# Side-chain changes in a minibinder against an Activator of Hsp90 ATPase homologue domain

The target is an Activator of Hsp90 ATPase homologue 1/2-like C-terminal domain-containing protein.

Target sequence: MKDFKKYFIIPATPDEVYLALTTEITARLWTGDEASIDPVEGGEFSMWDGAIIGKFISLEPGKKIVQQWYFGEQEEPSIVTLKLHEHKKGTSLEVNHLHIPDEAFDDIAEGWTNPYMASLIEFYEED

Starting binder: DPARVLIRFLRRLHREYGLDDATLSEAWAIYRRYFLENDPEVRRALERRRRFWRRIRDRYFRRR

Co-folded model of the target and the binder:
């Protein structure tokens, strides 16, 4: 298993980015696809019509989101920590994704950049 | 990126009109269906993003 860490600059405030990641209708808007979100500890989420599924482990509004992503049968749970910090251009969003299956690592790492964060950035970019 | 056309339109609805969540959800469903049925470039771009994630799930979590 491998760990992934990367920072992304999102042109929106930390509160806006937090709500985009935890609000069902907003997730549908920026992904352009089906999403379901129950934003409470233990609440489940689904994005891209069930292609990404998991649950929230902890929620700190405007600051930090911890999730487990379901990758089928795993010995160690895949844990995603999203930290939000103010940045002069909006938000510095830190992705820390632990326990990625070795064979999936390169694809997951690419997916964080595109289509995940590319979609979120496109949603907030000025015209 | 053709998916951007739909996403930017939906951003405008979200930010500029102050619609409640139920109304936004209805607008999202209507306009997404419209673009999927009538704009092949937007459809292909949205499907490519979904297929990217779906392929990861299918390839790395397949049961035997």
């Amino acid at each position: 298993m491998k760990d992934f860490k990367k920072y992304f600059i999102i042109p929106a405030t930390p509160d806006e980015v937090y709500l985009a990641l935890t609000t069902e209708i907003t997730a549908r808007l920026w992904t352009g696809d089906e999403a379901s979100i129950d934003p409470v500890e233990g609440g489940e989420f689904s994005m891209w019509d069930g292609a990404i599924i998991g649950k929230f482990i902890s929620l700190e509004p405007g600051k930090k989101i911890v999730q487990q992503w379901y990758f089928g049968e795993q010995e160690e749970p895949s844990i995603v920590t999203l930290k939000l910090h103010e940045h002069k251009k909006g938000t510095s969003l830190e992705v820390n994704h632990l326990h990625i299956p070795d064979e999936a690592f390169d694809d997951i790492a690419e997916g964080w950049t595109n289509p995940y964060m590319a979609s979120l950035i496109e949603f907030y970019e000025e015209d | 990126d053709p998916a951007r056309v739909l996403i930017r339109f939906l951003r405008r609805l979200h930010r500029e009109y102050g619609l409640d969540d139920a109304t936004l959800s209805e607008a999202w469903a209507i306009y997404r269906r419209y673009f999927l049925e009538n704009d092949p470039e937007v459809r292909r771009a949205l499907e490519r993003r979904r297929r990217f994630w779906r392929r990861i799930r299918d390839r790395y979590f397949r049961r035997r």

Binding was never measured, and every structure and effect described here comes from a prediction model.

## The binder's first two helices

The binder with Y31V should bind the target more avidly than the starting design. Neither tyrosine nor valine at this helix 2 position makes a lasting target contact, and binder R15 loses its salt bridge to target E16, so the contacts do not explain the gain. This mutant becomes the parent, the design on which further mutations are made.

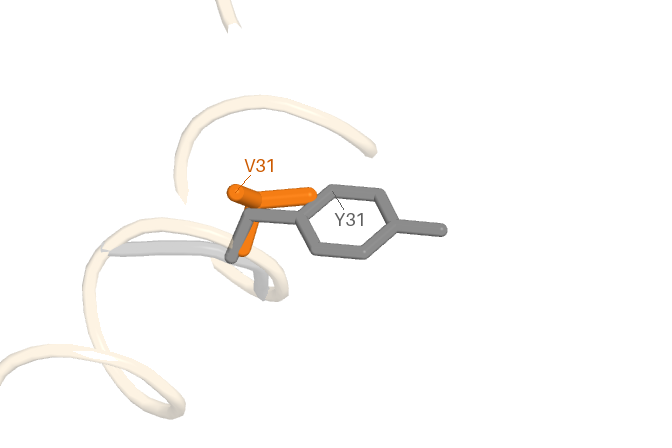
Y31V, with no target residue near enough to draw; close-ups show old side chains in gray, new ones in orange and target residues in blue. In every panel, a dashed line is a polar contact in that particular model; the text counts only contacts that most of the models share.

Following E16R, the binder is predicted to bind about as strongly as before. This helix 1 position has no stable target contact with either charge, which may explain why the reversal is tolerated. The parent is kept.

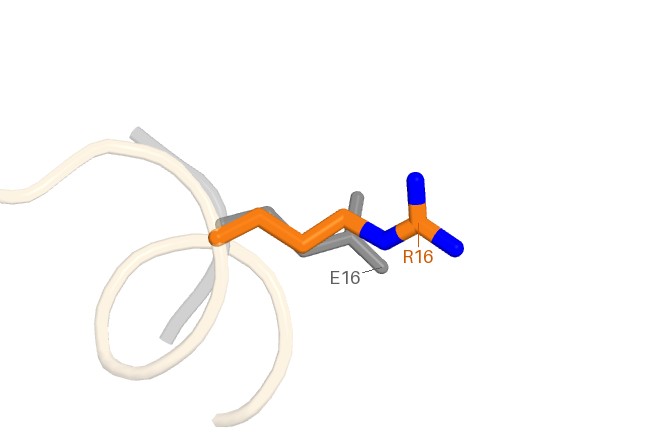
E16R, with no target residue within drawing range.

Introduced together, W28Y and R57I compromise the predicted affinity. Binder W28 lies against target R28, L29, D33 and E34 and hydrogen-bonds to the R28 backbone. Tyrosine keeps that bond and adds one to the D33 backbone, but its ring trades D33 and E34 for I25. In helix 3, R57 only grazes target G50 and A51, whereas isoleucine meets F71. Either mutation could be responsible, and neither is retained.

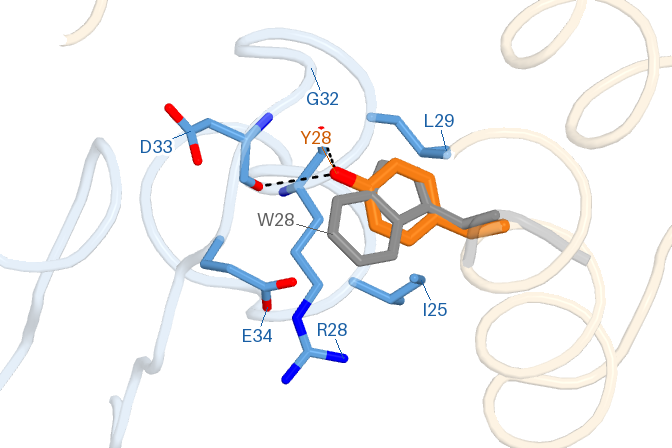
W28Y beside target I25, R28, L29, G32, D33 and E34.

## Around target P115 and L29

The binder with S25E, R49S and F61L should bind far less avidly than the parent. Binder E25 replaces a hydrogen bond to target R28 with a salt bridge, and L61 still touches target F71. In helix 3, serine at 49 stays against target P115 and meets W48, but gives up arginine's hydrogen bond to S119 and salt bridge to E122. That loss is a plausible cause, though it is not isolated. The mutant is discarded.

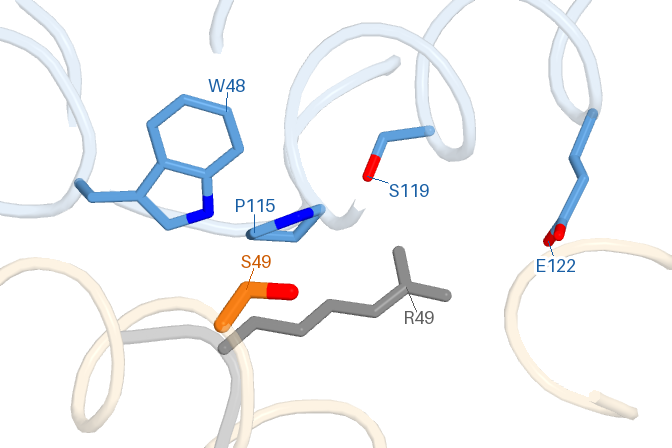
R49S with target W48, P115, S119 and E122.

Following L10K, W28F and R63Y, predicted binding is much weaker. Binder K10 remains against target L29 and bonds to its backbone, but brings a charge to a nonpolar contact. Phenylalanine at 28 covers target R28, L29 and G32 without tryptophan's hydrogen bond. Near the C-terminus, Y63 meets target I53, where arginine only brushed G72. Binder R8 also loses backbone bonds to target E122 and E125. The damage cannot be apportioned, and the parent stands.

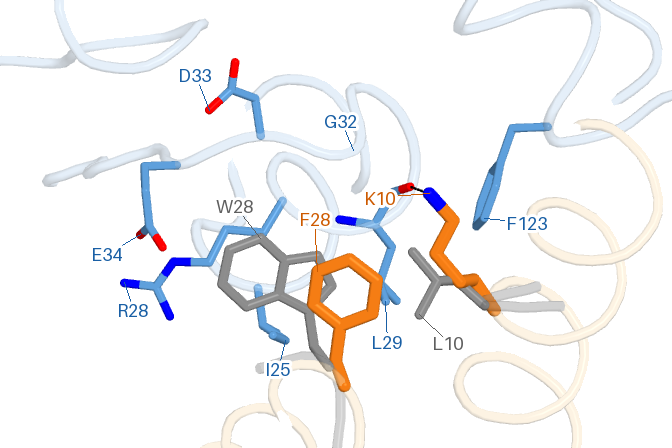
W28F and L10K near target I25, R28, L29, G32, D33, E34 and F123.

Introduced into helix 1, H14N roughly conserves the computed affinity. Asparagine rests against target L29 as histidine does, suggesting that this contact needs no ring. The mutation is not adopted.

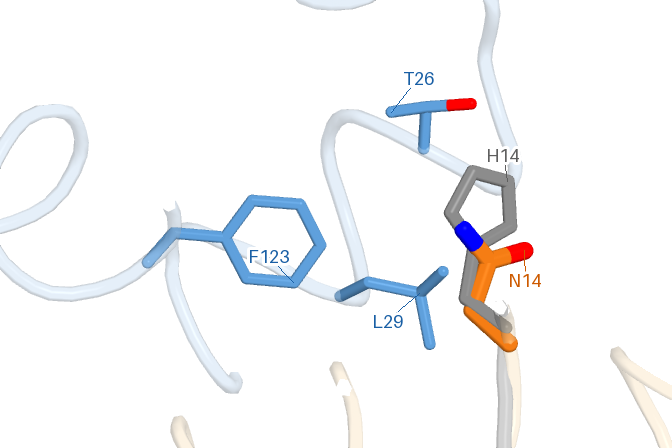
H14N with target T26, L29 and F123.

## Helix 3 and the chain ends

The binder with F52H and R54E should bind more avidly than the parent. Histidine at 52 preserves phenylalanine's contacts with target E110, G111 and P115 and adds hydrogen bonds to the backbone of D107 and G111. A ring with polar nitrogens seems well suited to this exposed main chain. Glutamate at 54 gives up arginine's salt bridge and backbone bond to target D49 and only skims A51, while binder F61 gains target I108. The new bonds may outweigh the losses, but neither mutation is tested alone. Both are carried forward.

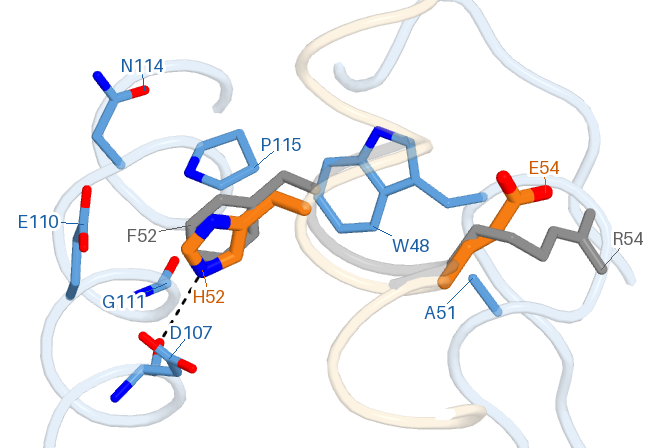
F52H and R54E among target W48, A51, D107, E110, G111, N114 and P115.

Following R11I, W53Y and I56W, the binder is expected to bind far more weakly. In the parent, binder R11 lies along target F123 and Y124, and I56 meets target D107 and I108. Binder W53 sits in a largely nonpolar pocket of target W48, A51, I52, W69, G111, P115 and Y116. The mutant cannot be placed reliably on the target, so its contacts are unknown. Tyrosine may underfill the pocket and tryptophan at 56 may crowd it, but both ideas are conjecture. The parent is kept.

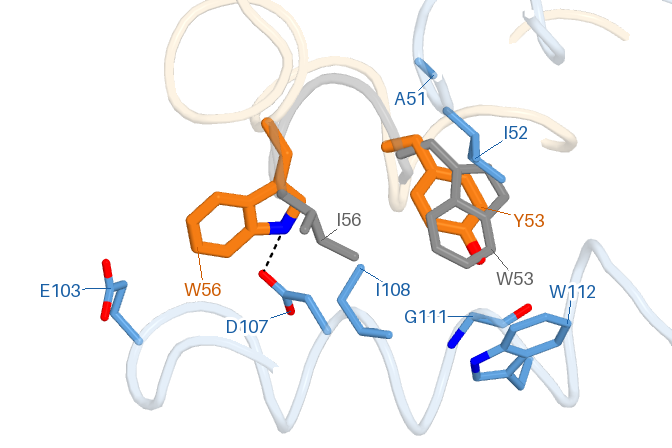
W53Y and I56W with target A51, I52, E103, D107, I108, G111 and W112.

Introduced together, R4A, I7V and F61R lower the modelled affinity. In helix 1, alanine at 4 touches target E122 but forfeits the salt bridge to E125, and valine at 7 keeps target F123 but loses E122. In the C-terminal loop, binder F61 covers target F71, P101, A104 and I108, whereas arginine finds no lasting partner, as might be expected of a charge on a nonpolar patch. Each mutation removes something, and none is retained.

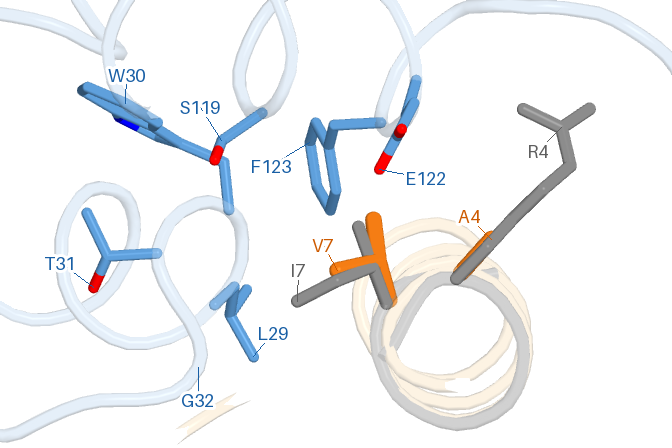
I7V and R4A near target L29, W30, T31, G32, S119, E122 and F123.

The binder with D1S should bind less avidly than the parent. The N-terminal aspartate lies close to the like-charged target E122, which serine scarcely reaches. Relieving that repulsion would be expected to help, so the contacts leave the result unexplained. D1 stays.

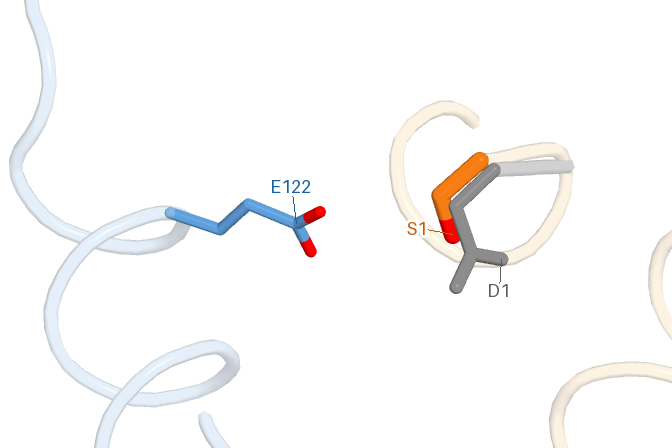
D1S beside target E122.

## The target loops around D33 and D49

Following L6F and W28F, predicted binding is about as strong as before. Binder position 6 in helix 1 goes from no stable contact to brushing target G32. Phenylalanine at 28 loses the backbone bond to target R28 and the E34 contact, yet covers R28, L29, G32 and D33. W28F is thus tolerable in this setting, which hints that the earlier triple mutant suffered from its other mutations. The parent is unchanged.

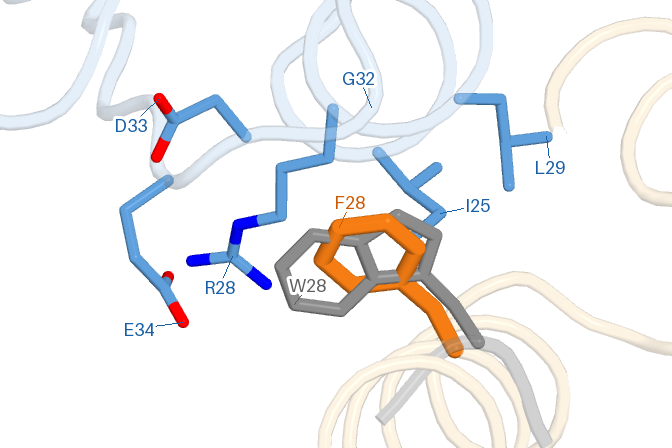
W28F against target I25, R28, L29, G32, D33 and E34.

Introduced into helix 3, R50M severely compromises the predicted affinity. Binder R50 forms salt bridges with target D33 and D49 and lies against W48. Methionine still touches W48 and meets D33, but cannot pair with either carboxylate. Because this is the only mutation, it points strongly to a need for positive charge between the two acidic loops. R50 is retained.

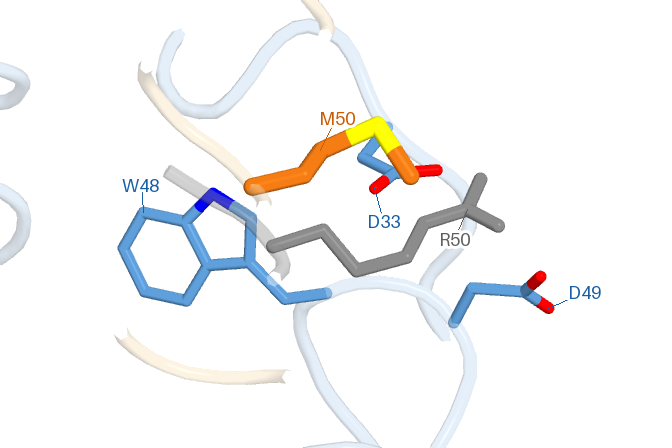
R50M with target D33, W48 and D49.

The binder with L19G, W28F and Y34W should bind more avidly than the parent. Binder positions 19, in a loop, and 34, in helix 2, have no lasting target contact before or after. F28 again covers target R28, L29, G32 and D33, and binder R32 settles against D33, while S25 loses its bond to target R28. Since W28F brought no gain alongside L6F, the benefit may arise within the binder, perhaps from glycine easing the turn, but no mutant separates these effects. All three mutations pass into the parent.

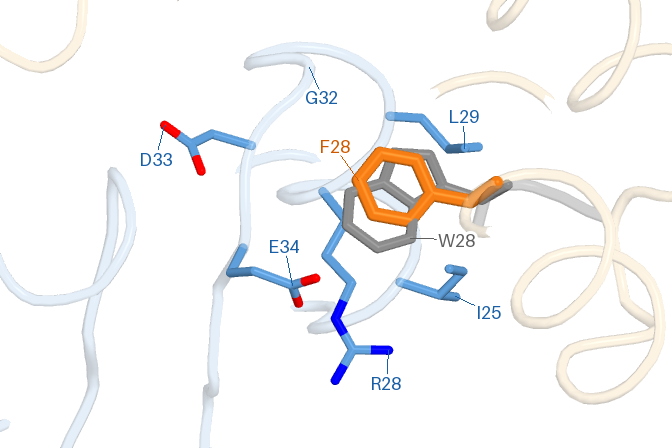
W28F with target I25, R28, L29, G32, D33 and E34.

## The flanks of the interface

Following Y60T, the binder is computed to bind about as strongly as before. At the end of helix 3, tyrosine lies against target E103, A104 and D107 and hydrogen-bonds to D107. Threonine meets target F71 and P101 instead, while binder R59 picks up E103 and H52 leans on D107, which may compensate. Y60 is kept.

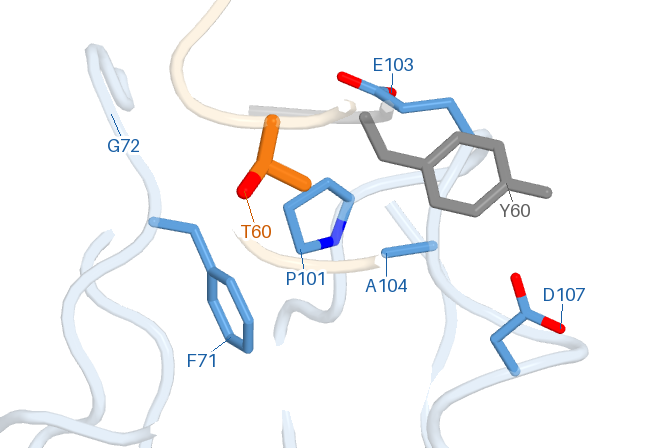
Y60T among target F71, G72, P101, E103, A104 and D107.

Introduced together, F28M and R32Q sharply reduce the expected affinity. Of the target residues covered by binder F28, methionine keeps only L29. Glutamine at 32 bonds to the target L29 backbone, abandoning arginine's backbone bond to G32 and salt bridge to D33. Helix 2 appears to lose its hold on this loop, although the shares of the ring and the charge are unknown. Both mutations are dropped.

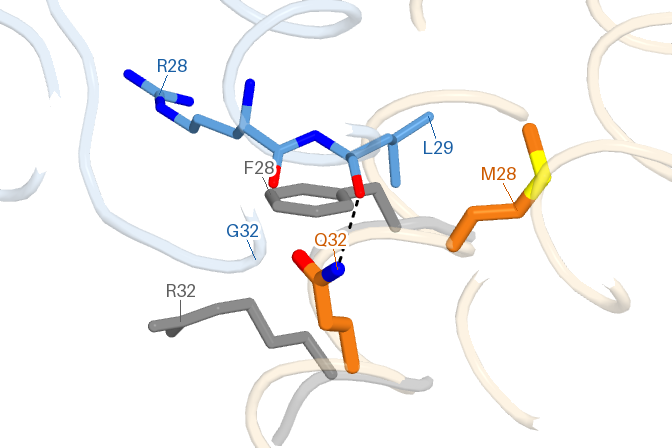
F28M and R32Q near target R28, L29 and G32, with the old binder superimposed on the new pose.

The binder with L10H should bind about as avidly as the parent. Histidine keeps leucine's contact with target L29 and adds a backbone hydrogen bond, as lysine did earlier. Position 10 therefore seems to accept some polarity, with no clear benefit from the bond. L10 remains.

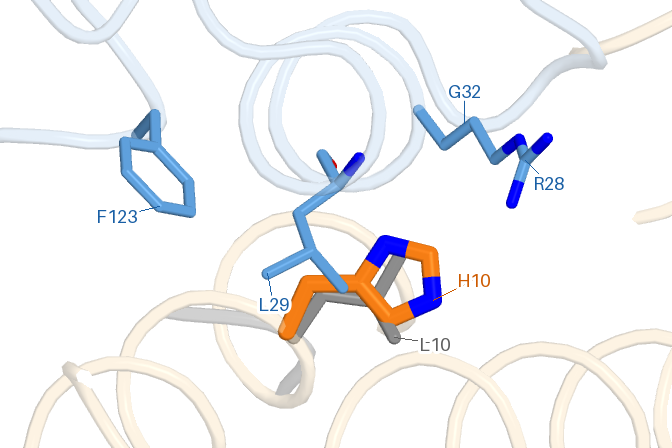
L10H with target R28, L29, G32 and F123.

## What the target asks of a binder

The best design carries L19G, W28F, Y31V, Y34W, F52H and R54E. It is predicted to bind far better than the starting design, with a confidently modelled interface.

Final binder: DPARVLIRFLRRLHREYGGDDATLSEAFAIVRRWFLENDPEVRRALERRRRHWERIRDRYFRRR

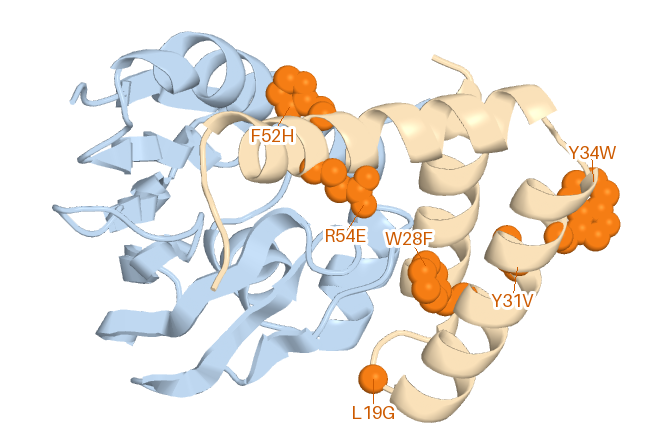
The final complex, with the target in pale blue, the binder in pale orange and side chains that differ from the start as orange spheres.

The predictions favor positive charge facing the target's acidic residues. The clearest case is binder R50, between target D33 and D49. Mutants involving several changes also support keeping binder R32 for target D33, R49 for E122 and R4 for E125. Not every salt bridge is needed, since binder position 54 loses one in a mutant predicted to improve.

The favored nonpolar contacts, also inferred from combined mutations, are binder W53 in the pocket at target W48, I52, W69 and Y116, I56 beside target I108, and F61 on the patch at target F71 and P101. Binder I7 and R11 cover target F123. Binder position 28 appears to suit phenylalanine or tryptophan across target R28 to D33, and position 52 a histidine that can bond to the target backbone at D107 and G111.

Binder positions 10, 14, 16 and 60 tolerate the single mutations tried, while V31 and D1 are preferred for reasons the contacts do not reveal. The predictions argue against neutralizing R50 and, less directly, against removing the other anchoring arginines, resizing W53 and I56, placing a charge at 61 or giving up the ring at 28.